# Substitutions in a nanobody designed against a type-4 uracil-DNA glycosylase

The starting design was a 125-residue nanobody set against a type-4 uracil-DNA glycosylase from Legionellaceae. All structures and effects on binding described here were computed, and none was measured in a laboratory.

Target: MSDVLNNYYLQTMGIEVWVMRESTPSCEKHLAALADEVASCVRCSLHKTRTQTVFSRGNPKAKLMIIGEAPGFYEDQKGQPFVGKAGLLLNKMIRSIEMTENDIYIANVLKCRPPNNRDPALEEISQCSSFLTRQIQLIKPHLILALGRFAGQFLLDKPLPLKQLRNHIHYYDNTPFIVSYHPAYLLRNPSDKKKAYIDWLAVKNFLLDYGQ

Starting nanobody: QVQLVESGGGLVQTGGSLRLSCAASGRTSSLGIVGWFRQAPGKEREFVSSILLRGGHTFYANSVKGRFTISRDNAKNTVYLQMNSLKAEDTAVYYCAAADLIPYFLSIAKNYDYWGQGTQVTVSS

Co-folded model of the target and the binder:
Amino acid sequence: MSDVLNNYYLQTMGIEVWVMRESTPSCEKHLAALADEVASCVRCSLHKTRTQTVFSRGNPKAKLMIIGEAPGFYEDQKGQPFVGKAGLLLNKMIRSIEMTENDIYIANVLKCRPPNNRDPALEEISQCSSFLTRQIQLIKPHLILALGRFAGQFLLDKPLPLKQLRNHIHYYDNTPFIVSYHPAYLLRNPSDKKKAYIDWLAVKNFLLDYGQ
Amino acid sequence: QVQLVESGGGLVQTGGSLRLSCAASGRTSSLGIVGWFRQAPGKEREFVSSILLRGGHTFYANSVKGRFTISRDNAKNTVYLQMNSLKAEDTAVYYCAAADLIPYFLSIAKNYDYWGQGTQVTVSS
């Protein structure tokens, strides 16, 4: 209905006045409500084997959103994404472009751990991925960094191999994104770290130049 | 495939303004980025500005930040470069460039697929 005319976004048509409500608290309230919805989700069979869901970490106001594949063992135990060995490498990569926890928001395509850390099934992705779409809509990042083939293919909606997903900036709706190697892959294949560094430099340069 | 035609160049005094236009025709729906480069006599072609066509994000060389503004008109398939506070150092042939795929490094001329013929900008004291 016309309540949109009284919301924060309507205020750009008329005036910059305090009649808007929830410009910041509305995003945080909706994100908290989404987190609660995810925590009780039973859509796919993964809920039967998880310890808990893994929603996100970092800053919901961050300009960079990092998207991985699925929780592993330590993420499942702690309820936070990227807190195991792959998460330690990810933290080093974030620091290498001079960013901190306050500069990023991290989430996975799946919110529940696949047993034995197997790859996600297509049905699990189909049943779970709407949560990620809603997170992107609420966070409104300036740039998304997708880690690995599954995250890249999800955002692009094309079954391209990682080699074809890398080296260009893509769009998810009106949000630009870059695809790079998943840190777990880099732990097993250290020779590809220099290729990943190129992707992370592109992230840094994009964010430094953004809006100017 | 894609043709780019620049216009709006000319002679202007230091401190003056010009607006360059880049009109795109052909299969323009596949374009991801349009940019401006310039080349002064005896110098390498250098990056000036670019705009991502999907999201409208803009980028500028340090030498033009605050003075130049890139924009586009969706209805006319045209990208503009508004150049204010012009200096003698801005004298160059200005080229419009475009690419289908958005490269990681926007300032590198080799990353652009299509080029216009250029328009001369001369800034006199």

Numbering is sequential along each chain rather than by antibody convention, and every residue cited above 125 belongs to the target. In the nanobody's CDR2, Leu52 and Arg54 lay against the target's strand residue Tyr171, His57 hydrogen-bonded to Tyr171 and Tyr210, and Phe59 rested on helix residues Phe206 and Asp209. In CDR3, Leu101 met target His168, and Ile102 formed a backbone hydrogen bond with Ile169. The nanobody's Tyr104 reached between that target loop and the helix, hydrogen-bonding to Asp199 and the Asn167 backbone. This design was the first running best.

Trial 1. F59L, I102T and P103K together produced a large predicted loss. Leu59 no longer reached target Phe206, and the smaller, polar Thr102 kept the backbone bond to Ile169 but lost Tyr171. Lys103 only grazed the target, and the nanobody's His57 lost its hydrogen bonds. Thinner cover of the target's aromatic rings may have contributed.

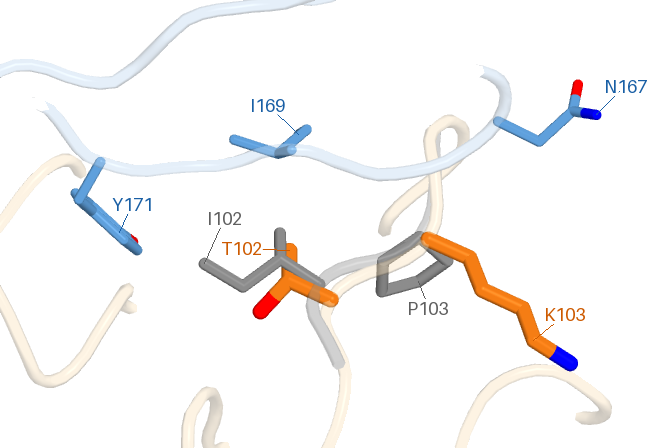
I102T and P103K near target Asn167, Ile169 and Tyr171, with old side chains gray, new ones orange and target residues blue. Each close-up shows one of several predicted models, with close polar atoms joined by dashes; the discussion ignores those that don't recur across predictions.

Trial 2. L52G, L101D and P103V were strongly disfavored by the calculation. Gly52 gave up target Tyr171 and Phe206, and Asp101 gave up His168. The nanobody adopted a different pose, with the Val103 backbone bonded to target Asn205. Removing both leucines plausibly left too little nonpolar surface to hold the original placement.

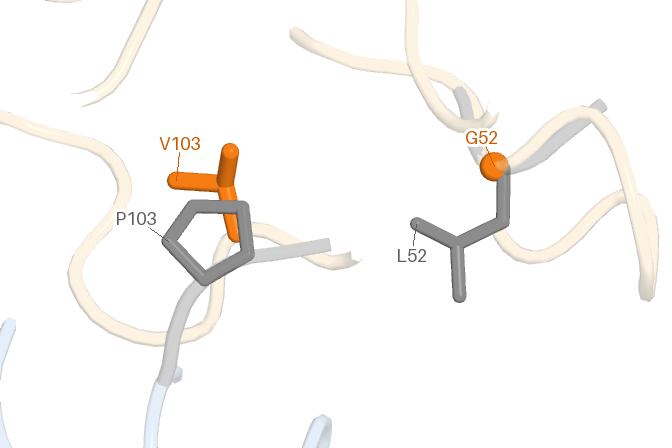
L52G and P103V, with the old binder overlaid on the new pose and no target residue near enough to draw.

Trial 3. The design carrying R54I, G55S and F59W ranked lower. Isoleucine could not replace the hydrogen bond from Arg54 to the target's Asp173 backbone. Ser55 settled against Tyr171 and Pro176, while Trp59 kept Phe206 and traded Asp209 for Tyr210. The nanobody's His57 again lost its hydrogen bonds, perhaps displaced by larger neighbors.

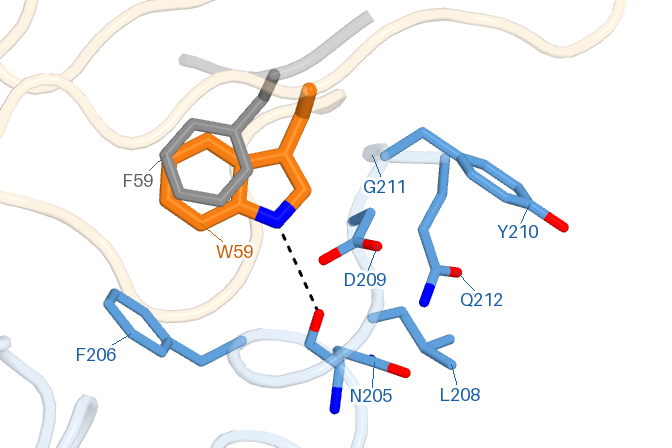
F59W beside target Asn205, Phe206 and Leu208 through Gln212.

Trial 4. L52N, L101I and I102V were predicted to be very damaging. Asn52 exchanged nonpolar contact with target Tyr171 and Phe206 for a hydrogen bond to Tyr171, probably a poor trade beside aromatic rings. Ile101 still met His168, and the shorter Val102 held Ile169 but not Tyr171.

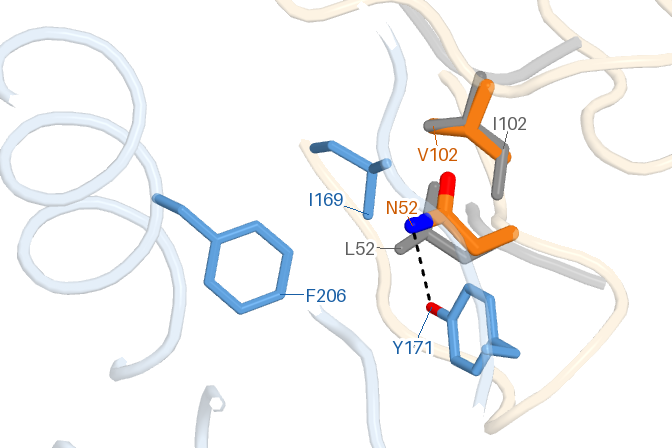
I102V and L52N with target Ile169, Tyr171 and Phe206.

Trial 5. With R54T, H57W and T58Q, the nanobody was less likely to bind, by the model. The backbones of Thr54 and Gln58 bonded to target Tyr171 and Gly211, respectively, and Trp57 extended to His142 and the Asn174 backbone. These additions apparently did not offset the loss of the former bonds to Tyr171, Tyr210 and Asp173.

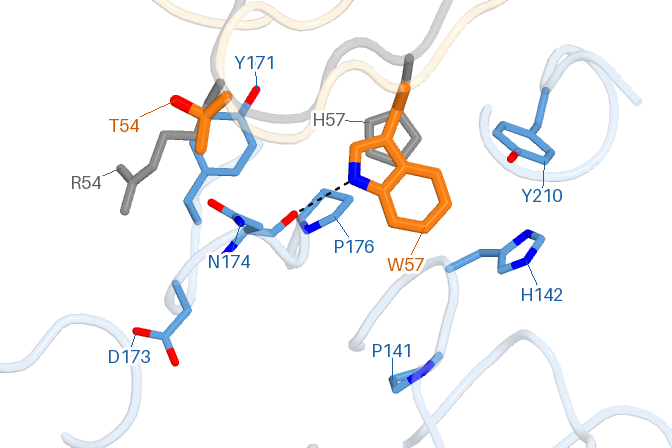
H57W and R54T among target residues including His142, Tyr171, Asp173, Asn174 and Tyr210.

Trial 6. F59L, I102V and Y104L were predicted to be tolerated, ranking about level with the running best, which was retained. Leu59 lost target Phe206 and Val102 lost Tyr171. Leu104 lacked the tyrosine's hydrogen bonds but still lay against Asn167, His168, Ile178 and Ala202, suggesting that filling this space mattered more than bonding within it.

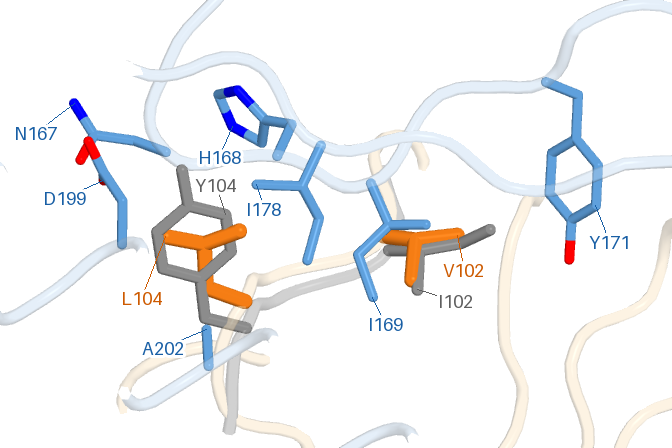
Y104L and I102V with target residues including Asn167, His168, Ile169, Ile178 and Ala202.

Trial 7. A predicted loss followed G55F, P103M and F105Q. Phe55 spread over target Tyr171, Asp173 and Asn174, and Met103 reached Asn167 and His168, but polar Gln105 largely withdrew from Ile198. New backbone bonds formed elsewhere, while the nanobody's Arg54 lost its bond to Asp173 and His57 its bond to Tyr210. The added bulk may have unsettled CDR2.

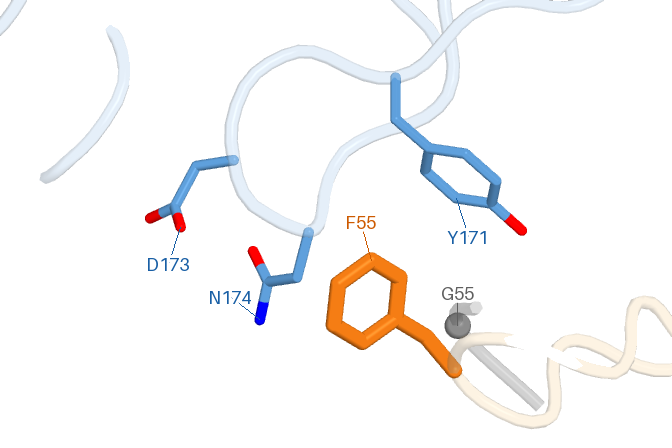
G55F beside target Tyr171, Asp173 and Asn174.

Trial 8. H57N, L101Q and I102V were predicted to be advantageous and were carried forward. The compact Asn57 kept the hydrogen bond to target Tyr210, and the Gln101 amide bonded to His168, where leucine had offered only nonpolar contact. Val102 lost Tyr171 and its backbone bond to Ile169. The nanobody's framework residues Tyr60 and Lys65 bonded to the target backbone at Asp209 and Leu208. The new polar contacts may explain the gain, though no substitution was isolated.

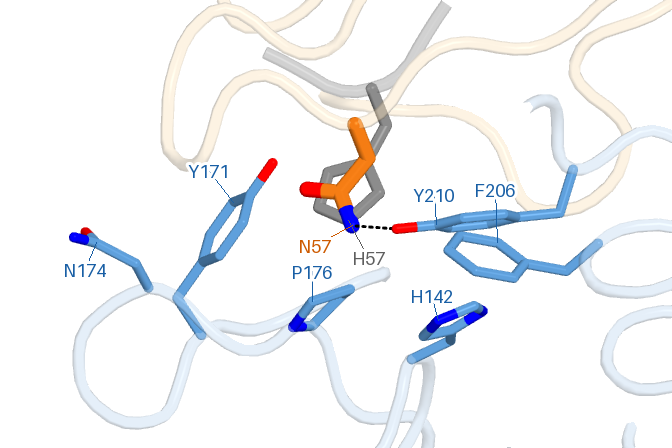
H57N with target His142, Tyr171, Asn174, Pro176, Phe206 and Tyr210.

Trial 9. R54P, F105Y and L106Y ranked higher and gave the next running best. Pro54 stayed against target Tyr171 without the Asp173 bond, and Tyr105 kept Asn205 while leaving Ile198, Leu201 and Ala202. Leu106 had scarcely reached the helix, whereas Tyr106 hydrogen-bonded to Asp209, a natural partner for a hydroxyl. The nanobody's Asn57 switched its bond from Tyr210 to Tyr171, and Val102 regained the Ile169 backbone bond. Proline may also have steadied CDR2.

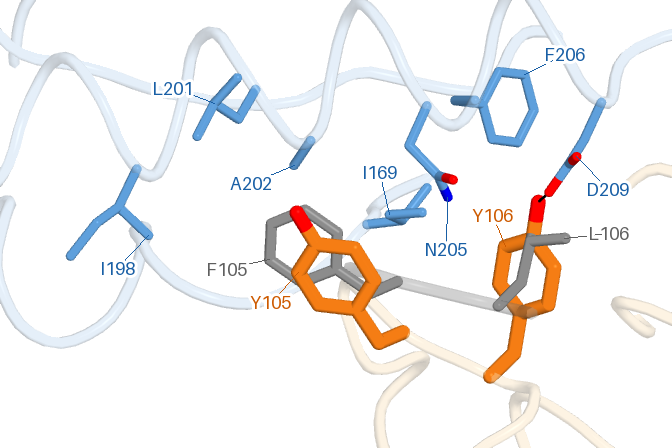
F105Y and L106Y with target Ile169 and helix residues including Ile198, Asn205 and Asp209.

Trial 10. L52I, G55L and F59G made the nanobody far less likely to bind, by the model. Ile52 preserved contact with target Tyr171, and Leu55 lay against Tyr171, Asn174 and Pro176, but the nanobody's Asn57 lost its Tyr171 bond. Gly59, having no side chain, left Phe206 and Asp209, a plausible source of the loss.

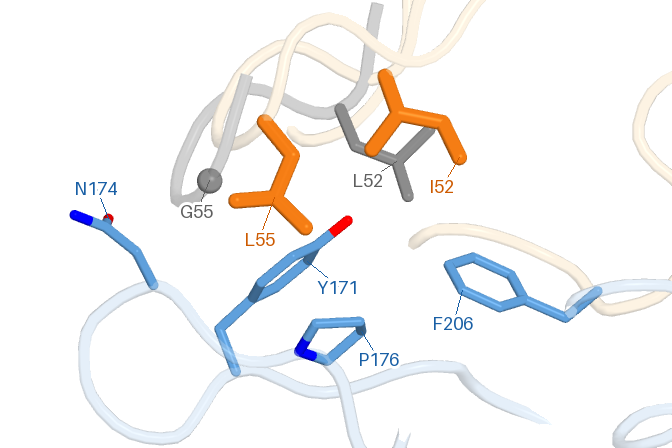
G55L and L52I with target Tyr171, Asn174, Pro176 and Phe206.

Trial 11. The calculation disfavored L52G, Y104S and Y105F. Gly52 scarcely met target Tyr171. Ser104 bonded to the Asn167 backbone but was too short to reach Ile178 or the helix, as the tolerated leucine had done. Phe105 recovered Ile198, Leu201 and Ala202, apparently without making up for the vacated space.

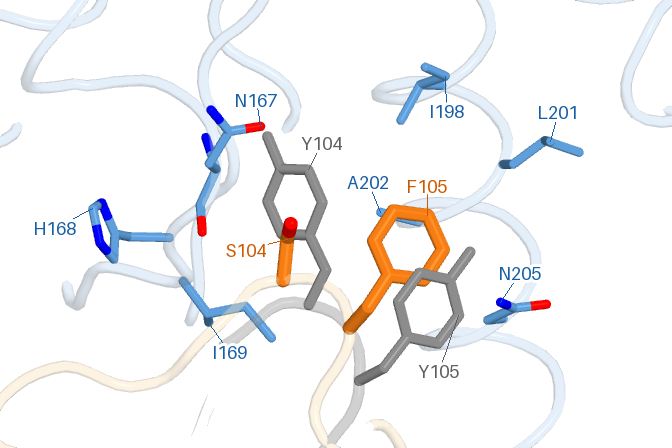
Y104S and Y105F with target Asn167 through Ile169, Ile198, Leu201, Ala202 and Asn205.

Trial 12. L52A, G55V and Y106F ranked far lower. Ala52 made only marginal contact with target Tyr171, while Val55 moved against Tyr171 and Asn174. Phe106 remained beside Asp209 but had no hydroxyl to bond with it. The missing bond and the altered CDR2 could each have contributed.

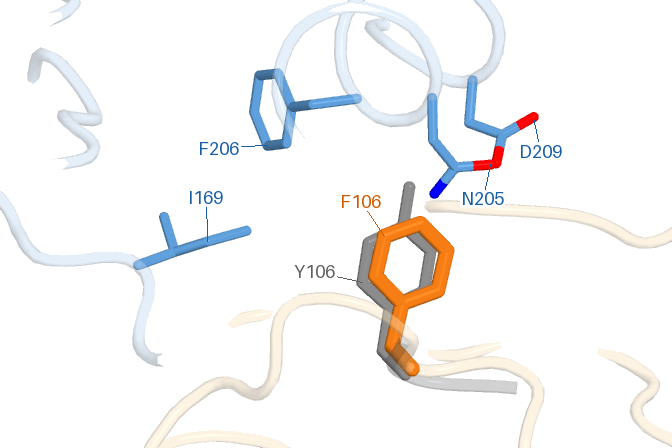
Y106F with target Ile169, Asn205, Phe206 and Asp209.

Trial 13. For L52F, G55Y and F59Y, the predicted loss was large. Phe52 met target Ile169 and Tyr171, Tyr55 met Tyr171 and Asp173, and Tyr59 kept Phe206 but not Asp209. The nanobody's Pro54 lost contact with Tyr171, suggesting that the added rings crowded this part of the interface.

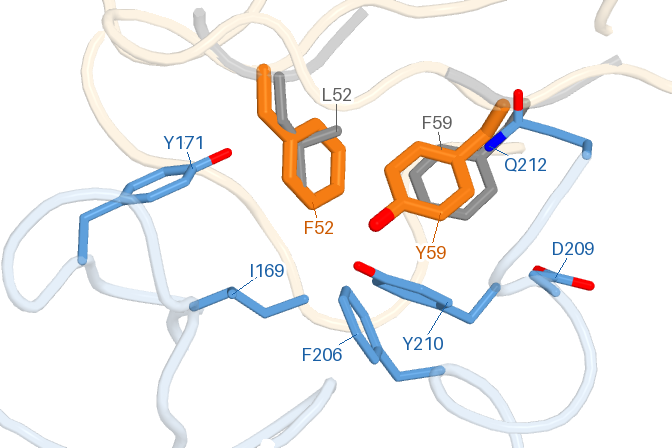
F59Y and L52F with target residues including Ile169, Tyr171, Phe206 and Asp209.

Trial 14. P54H, V102D and P103N were predicted to be severely damaging. The nanobody could not be placed reliably, so no new contacts could explain the result. Possible causes were a charge where valine had lain against target Ile169 and greater loop flexibility without the prolines.

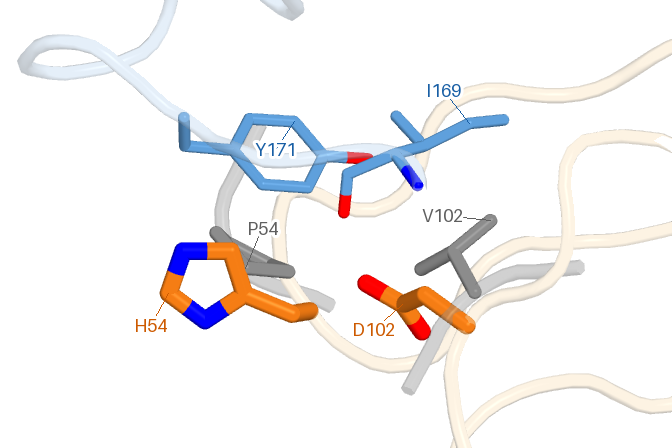
V102D and P54H with target Ile169 and Tyr171.

Trial 15. I33V, L53F and V102I gave a predicted gain and were kept. Position 33 in CDR1 remained away from the target, and Phe53 only brushed Tyr171. The restored, longer Ile102 kept the Ile169 backbone bond and reached Tyr171 again, while the nanobody's Tyr106 gained contact with Ile169. Closer nonpolar packing was a likely explanation, although indirect effects of the other substitutions could not be excluded.

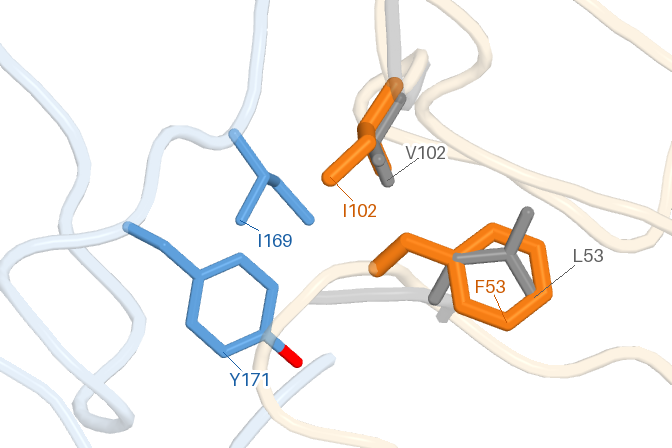
V102I and L53F with target Ile169 and Tyr171.

This design was the overall best. It ranked far above the start, had a confidently predicted interface, and carried I33V, L53F, R54P, H57N, L101Q, F105Y and L106Y.

Final nanobody: QVQLVESGGGLVQTGGSLRLSCAASGRTSSLGVVGWFRQAPGKEREFVSSILFPGGNTFYANSVKGRFTISRDNAKNTVYLQMNSLKAEDTAVYYCAAADQIPYYYSIAKNYDYWGQGTQVTVSS

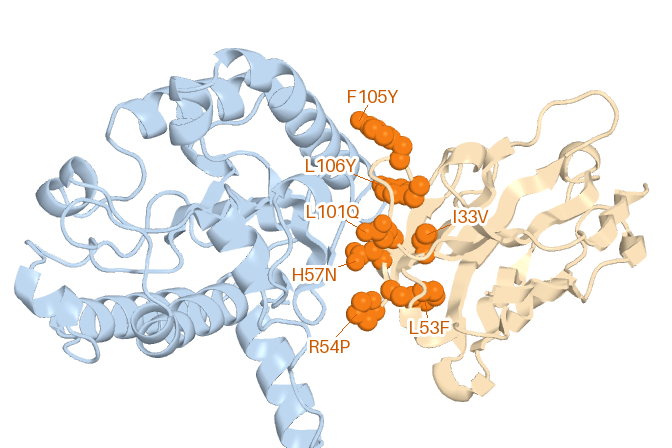
The final complex, with the target pale blue, the binder pale orange and side chains differing from the start as orange spheres.

Because substitutions were always combined, preferences at single positions remained inferences. The predictions favored surrounding target Tyr171 with the nanobody's Leu52, Pro54 and a compact hydrogen-bonding Asn57, and covering Phe206 and Asp209 with Phe59. In CDR3, they favored an amide at 101 for target His168 and a branched nonpolar residue at 102 for Ile169. They also favored a large side chain at 104 reaching Ile178 and Ala202, an aromatic ring at 105 along the helix, and a tyrosine hydroxyl at 106 for Asp209. Every design that replaced the nanobody's Leu52, Gly55 or Pro103 ranked lower, even when it added contacts. The predictions likewise weighed against polar or charged residues at 102 and against shrinking positions 59 or 104 to glycine or serine.